The target was a hydrolase from Pseudoalteromonas, possibly a single domain of the enzyme, with the sequence: MNFRENINSEHSVLLVIDLQSKLAPAISSFNTTLECALQLANASAIHQIPSIITEHYKKGLGESDEKIKQALPNAQYIEKINFSACAEEGFLDTLSQFQRPHVVVIGTEAHVCVLQTCLDLLQQGYAVTVATDAIASRNTEHKAIAVEQLRQAGAVISCAETIIFQWTKKAGTSTFKQILSIVK

The binding site combined a helical stretch from K22 to A26, followed by I27 and S28, with a patch formed by H56, Y57 and K59 to L61. Loop residues I81, F83, E109 and R138, together with C113, also lined it.

The starting design was a 68-residue minibinder with the sequence: HHHDDDDDEALMMFLFRLYNFYDAIRRRLRDVGDGSEDDRRRRRELIEAMEDLEELIREVEDEIDDNQ

Backbone model:
Amino acid sequence: MNFRENINSEHSVLLVIDLQSKLAPAISSFNTTLECALQLANASAIHQIPSIITEHYKKGLGESDEKIKQALPNAQYIEKINFSACAEEGFLDTLSQFQRPHVVVIGTEAHVCVLQTCLDLLQQGYAVTVATDAIASRNTEHKAIAVEQLRQAGAVISCAETIIFQWTKKAGTSTFKQILSIVK
Amino acid sequence: HHHDDDDDEALMMFLFRLYNFYDAIRRRLRDVGDGSEDDRRRRRELIEAMEDLEELIREVEDEIDDNQ
Repeated sequence: MNFRENINSEHSVLLVIDLQSKLAPAISSFNTTLECALQLANASAIHQIPSIITEHYKKGLGESDEKIKQALPNAQYIEKINFSACAEEGFLDTLSQFQRPHVVVIGTEAHVCVLQTCLDLLQQGYAVTVATDAIASRNTEHKAIAVEQLRQAGAVISCAETIIFQWTKKAGTSTFKQILSIVK
Repeated sequence: HHHDDDDDEALMMFLFRLYNFYDAIRRRLRDVGDGSEDDRRRRRELIEAMEDLEELIREVEDEIDDNQ
């Protein structure tokens, strides 16, 4: 099946990388990025899509943003010190348990943990889609360069609303009605 | 040398990242205006974030030293 070109909710895992609120002062777009991330998180819960949340050096940077945690009450958590989540013990095993070939990625920073994780996931054979309005870096040019690297490496570059409607597929269902309240 | 070296390398790379976060906040602080209550609140928030990062940087430096 060609999972890279058509996102299906039953084939997807949502990966949230380091959306820890202590990073907000350093990343000027943190709050607008979080808004798009919350749209994806809420939609993924409606579609019963499993999720993983990573937290970089949690004992110092603290927890993920409270709204993300509330949107994803069943997320599996991976604490890490490596930039790539794939380099962290247990991450790939946790991901493989879902038996889903497509990873939708959001988080910070686009050119560091997000980039390195996505490149490793592609090398592992996963299809990777990045919601570019739900990733951020301290420097927007670094994000732009990271997005181009990811595109050239074979990731699908998308946005939150596009992904949500691809997961939803049809109007007129009870699921669609719930999604309308998220995307407005 | 390998098991402790990998953990120490990861912590040192994280420390470098913290220095970069600190510098980003310092740059934002220089751009804050000085004429409004919103400006004073934003300045205060950025200063507090820099102080929090200074403490975190010290904690990570101590952890690296303890691993040696």

Its first helix ran across the site from A10 to R28, while its second lay against target P25 and the Y57 patch. All structures and binding outcomes described here were estimated by computation, and none was measured. Each mutant was made from, and compared with, the best design so far, termed the incumbent.

The binding outlook for F21L was likely neutral. In the first helix, F21 had rested against target L23, A26, E109 and R138. Leucine kept the nonpolar pair and let go of the charged pair, while binder A24 picked up target A26. An aromatic ring therefore seemed dispensable here, but the starting design remained the incumbent.

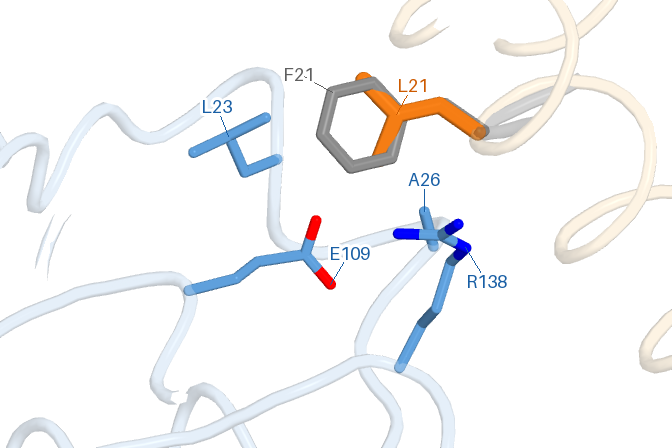
F21L beside target L23, A26, E109 and R138, with the old side chain in gray, the new one in orange and target residues in blue. Throughout, dashed lines are the polar contacts of just the one model drawn; the text counts only contacts that most of the models share.

R28W likely made a much poorer binder than the incumbent. R28, further along the first helix, had donated a hydrogen bond to the backbone of target P25 and leaned on S28. The mutant could not be placed reliably on the target, perhaps because a rigid indole cannot reach that carbonyl as a long, flexible arginine can.

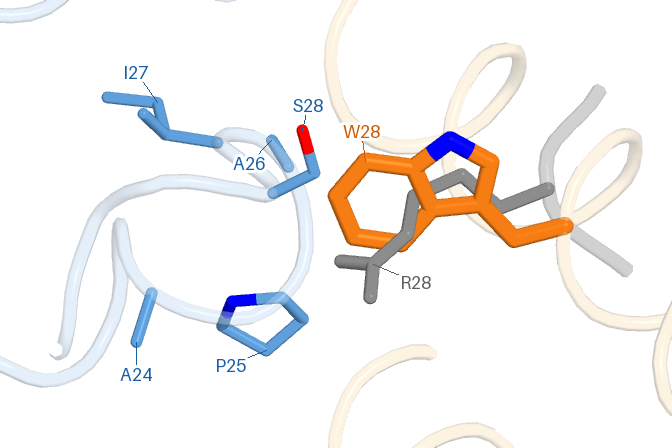
R28W near target A24 through S28.

The M13I/F14E/L46V mutant was predicted to bind far more weakly than the incumbent. Binder M13 had contacted target F83, F14 had nestled among H56, Y57, L61 and I81, and L46 had only grazed P25 from the second helix. No dependable binding mode remained. Placing a carboxylate in the largely nonpolar surroundings of position 14 was a plausible cause, although the mutations were not separated.

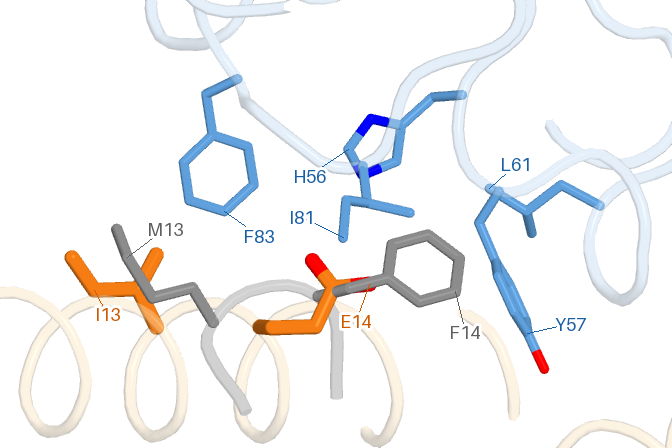
F14E and M13I with target H56, Y57, L61, I81 and F83.

For M13L/R17M/E59K, the predicted effect on binding was neutral. L13 preserved the contact with target F83. Binder R17 had packed against and hydrogen-bonded to target H56 and formed a salt bridge with E109, whereas methionine lay against F83 and V112. The new lysine, replacing a peripheral glutamate in the second helix, bonded to the backbone of target K59, and binder D7 met target I81 as F14 left it. These gains may have offset the lost polar interactions, but the mutant was not kept.

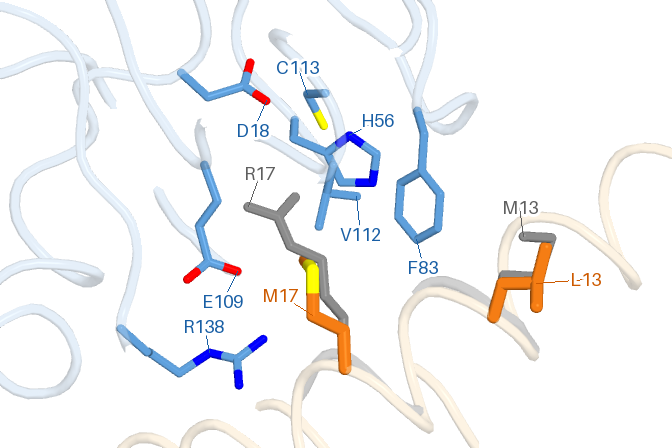
R17M and M13L with target H56, F83, E109, V112, C113 and R138.

With L56W, the binder was expected to be much poorer than the incumbent. L56 had fitted the second helix against target Y57, G60 and L61, and the tryptophan mutant yielded no trustworthy complex. A glycine lets a partner approach the backbone closely, so there was probably too little room for an indole.

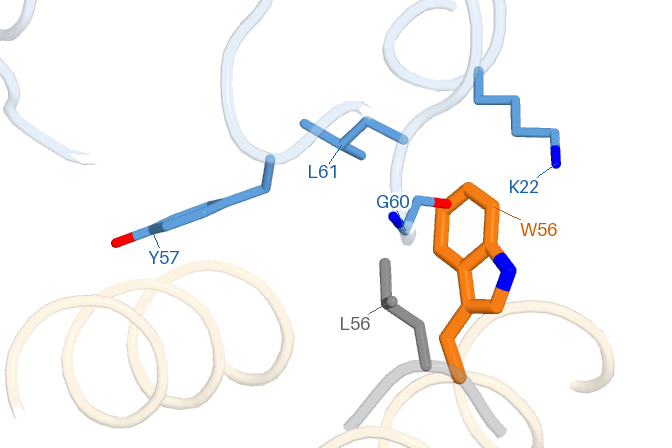
L56W facing target K22, Y57, G60 and L61.

F14Y/A24R/R28L was a far weaker binder than the incumbent in the calculations, and its position on the target was uncertain. It added a hydroxyl to the ring lying among target H56, Y57, L61 and I81, put a positive charge where binder A24 had touched target R138, and removed the hydrogen bond from binder R28 to target P25. Any of these could have contributed.

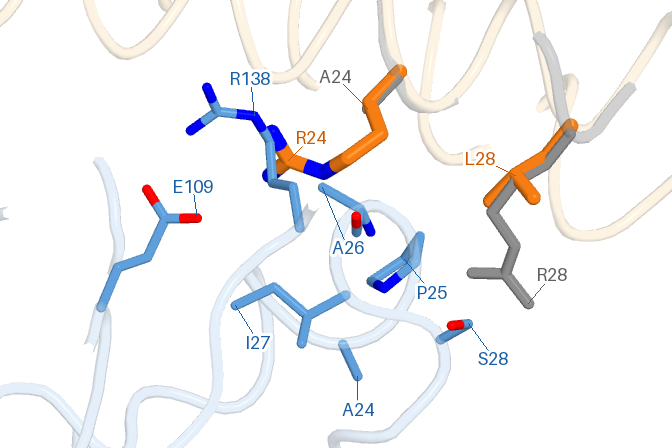
R28L and A24R, with the mutant laid onto the earlier design's pose, near target A24 through S28, E109 and R138.

The binding outlook for R28E was likely strongly negative. No convincing complex was obtained. Glutamate is long and polar, but its carboxylate cannot donate a hydrogen bond to the carbonyl of target P25, which supported the idea that the donor group of arginine mattered.

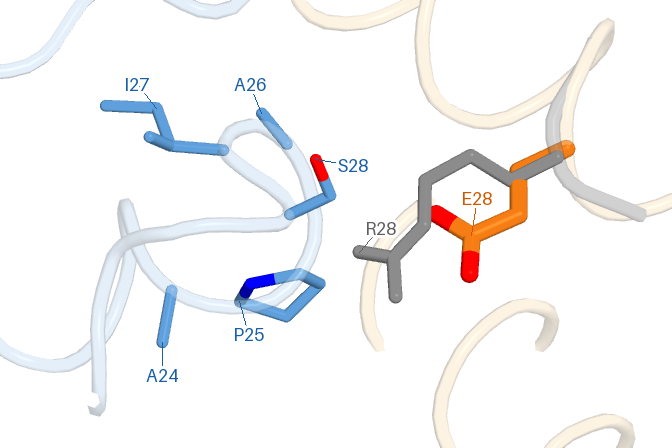
R28E near target A24 through S28.

F14L/L18E/I25M likely left the binder much poorer than the incumbent, again without a well-defined placement. All three mutations lay in the first helix, where F14 had filled the patch around target H56 and Y57, L18 had brushed L61, and I25 had covered P25 and A26. A charge at the mostly nonpolar position 18 might have disturbed the interface or the binder's own packing, but no single mutation could be blamed.

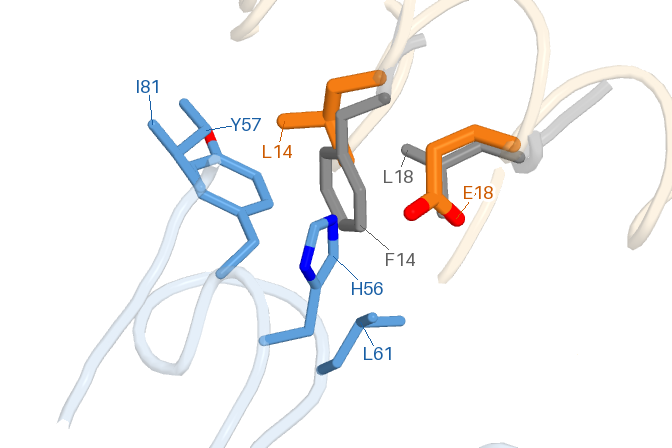
F14L and L18E with target H56, Y57, L61 and I81.

The E59D mutant was predicted to bind about as well as the incumbent and was not retained. Binder E59 had made only glancing contact with target Y57 and K59, and the shorter aspartate made none consistently. This edge position appeared to contribute little.

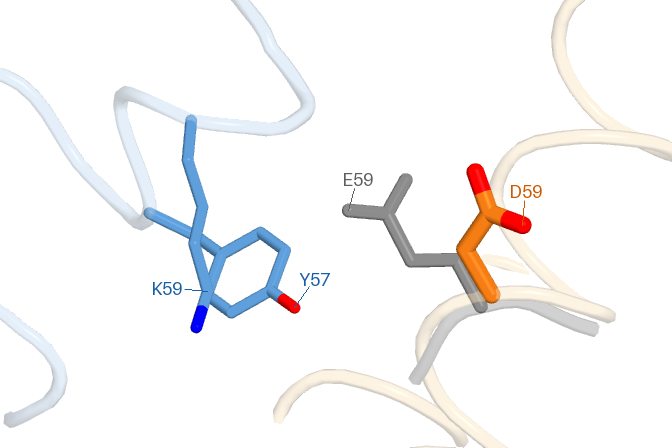
E59D near target Y57 and K59.

For R17W, the binding outlook was likely strongly positive. Tryptophan gave up the arginine's salt bridge with target E109 and its hydrogen bond to H56, but packed against H56, F83, E109, V112 and C113 and formed a hydrogen bond to E109. Nearby, binder D7 gained target I81 and F14 lost it. The indole apparently suited a pocket with both nonpolar walls and an acidic residue, filling more of it than arginine or methionine while still offering a donor. This mutant became the incumbent.

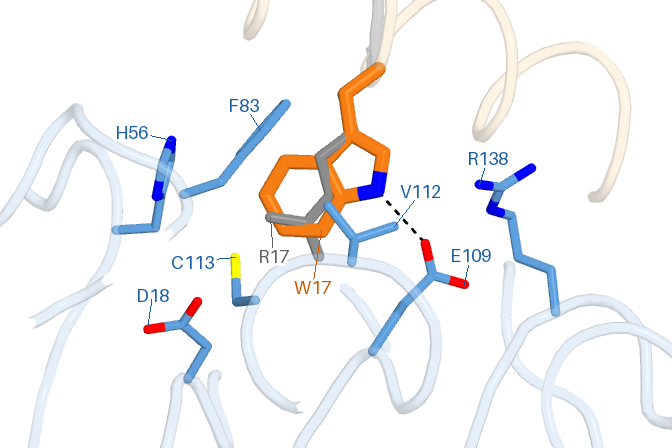
R17W among target D18, H56, F83, E109, V112, C113 and R138.

F21L, now made alongside W17, likely gave a better binder than the incumbent. As before, leucine held target L23 and A26 but released E109 and R138, and binder A24 reached target A26. W17 lost its contact with V112. The smaller residue may have accommodated the tryptophan one helical turn away, although the contacts did not explain why a previously neutral mutation now helped. F21L was carried forward.

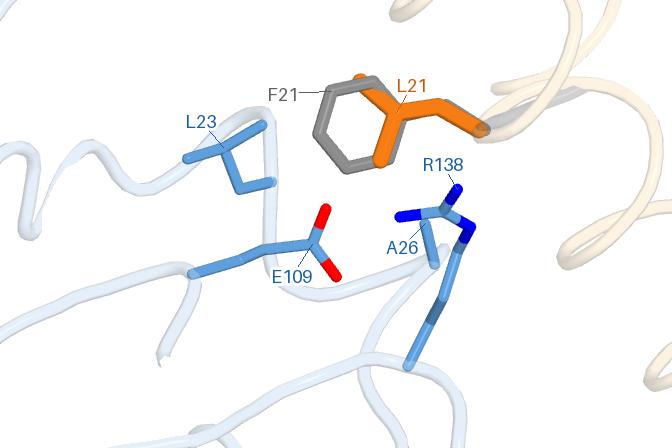
F21L beside target L23, A26, E109 and R138.

The D7E/L46F/L56I mutant was computed to bind more strongly than the incumbent. F46 packed on target P25, which leucine had scarcely reached, and I56 kept the contacts with Y57, G60 and L61 at the same side-chain size. E7 had no lasting contact where aspartate had skimmed target I81, and binder R28 lost a hydrogen bond to the backbone of target A24. Aromatic rings pack well on proline, making F46 a plausible contributor, but its effect was not isolated. All three mutations entered the incumbent.

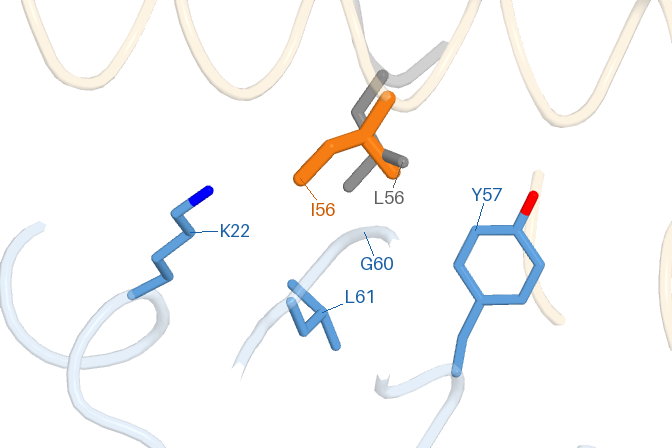
L56I facing target K22, Y57, G60 and L61.

The outlook for F14L alone was likely neutral for binding. Of target H56, Y57, L61 and I81, leucine retained only Y57. Binder W17 and L18 took up contact with L61, while W17 lost packing against E109 and C113. Neighboring residues thus seemed able to compensate for a smaller hydrophobe, suggesting that F14L by itself had not caused the earlier loss with L18E and I25M. The incumbent kept F14.

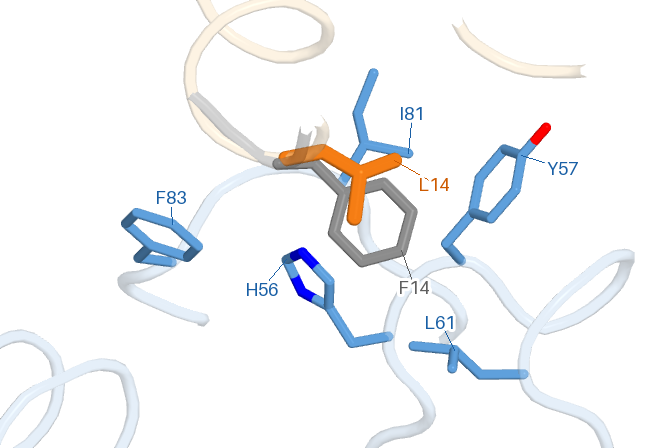
F14L with target H56, Y57, L61, I81 and F83.

R28V likely produced a much poorer binder than the incumbent. Valine made no sustained contact with the target, forfeiting both the hydrogen bond to P25 and the packing on S28. The changes extended along the helix: binder W17 traded target H56 and C113 for L61, and binder L21 lost target L23. R28 therefore appeared to help seat the whole first helix.

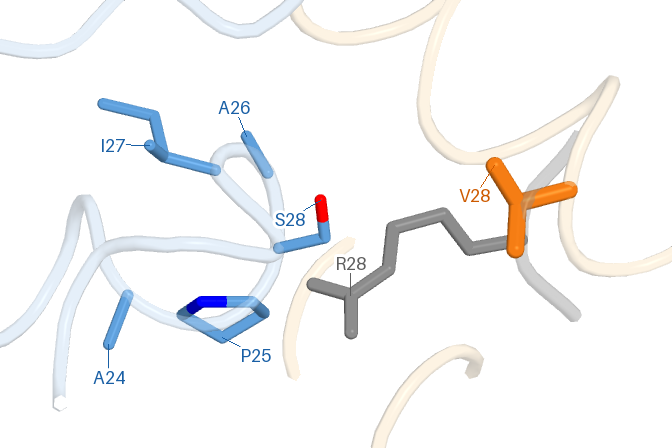
R28V near target A24 through S28.

The F14L/N20L/E59D mutant was predicted to be on par with the incumbent and was set aside. L14 again kept only target Y57, with the same adjustments at binder W17 and L18. L20 packed against target R138, which asparagine had hardly touched, and D59 stayed marginal. Binder R28 regained its bond to the backbone of target A24, while L11 lost target I81. The added contacts brought no evident net benefit.

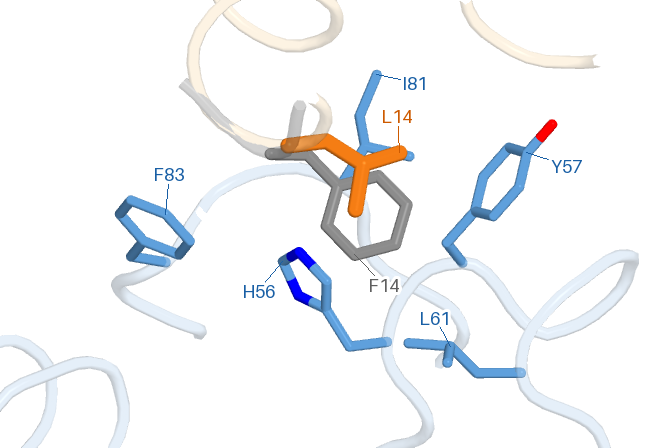
F14L with target H56, Y57, L61, I81 and F83.

For I25V, the expected effect on binding was neutral. Valine covered target P25 and A26 as isoleucine had, and binder R28 recovered its hydrogen bond to the backbone of target A24. The extra carbon of isoleucine seemed unnecessary on this small nonpolar surface, and the incumbent stood.

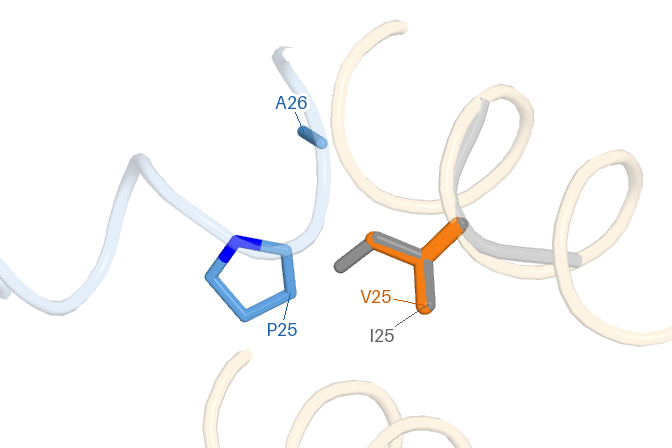
I25V against target P25 and A26.

The best design overall was D7E/R17W/F21L/L46F/L56I, which had a confidently modelled interface and was predicted to bind far better than the starting design. Its sequence was: HHHDDDEDEALMMFLFWLYNLYDAIRRRLRDVGDGSEDDRRRRREFIEAMEDLEEIIREVEDEIDDNQ

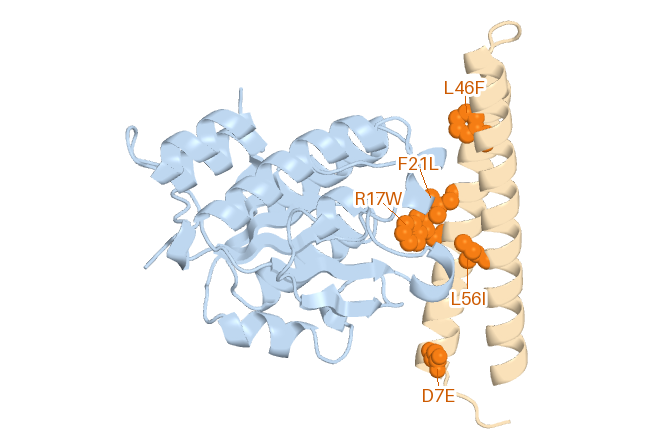
The final complex, with the target in pale blue, the binder in pale orange and side chains that differ from the start as orange spheres.

Taken together, the predictions favored two anchors on the binder's first helix: tryptophan at 17, packed among target L23, H56, F83 and C113 and bonded to E109, and arginine at 28, bonded to the backbone of target P25. Around them, they favored leucine at 21 once W17 was present, phenylalanine or leucine at 14, and isoleucine or valine at 25. On the second helix, they favored a leucine-sized aliphatic residue at 56 and were compatible with phenylalanine at 46, while position 59 appeared permissive. Binder E63 bonded to target Y57 and paired with K59 but was never varied. The predictions argued against replacing R28 and against tryptophan at 56. Less certainly, because these appeared only in combined mutants, they also disfavored acidic residues at 14 or 18 and arginine at 24, opposite target R138.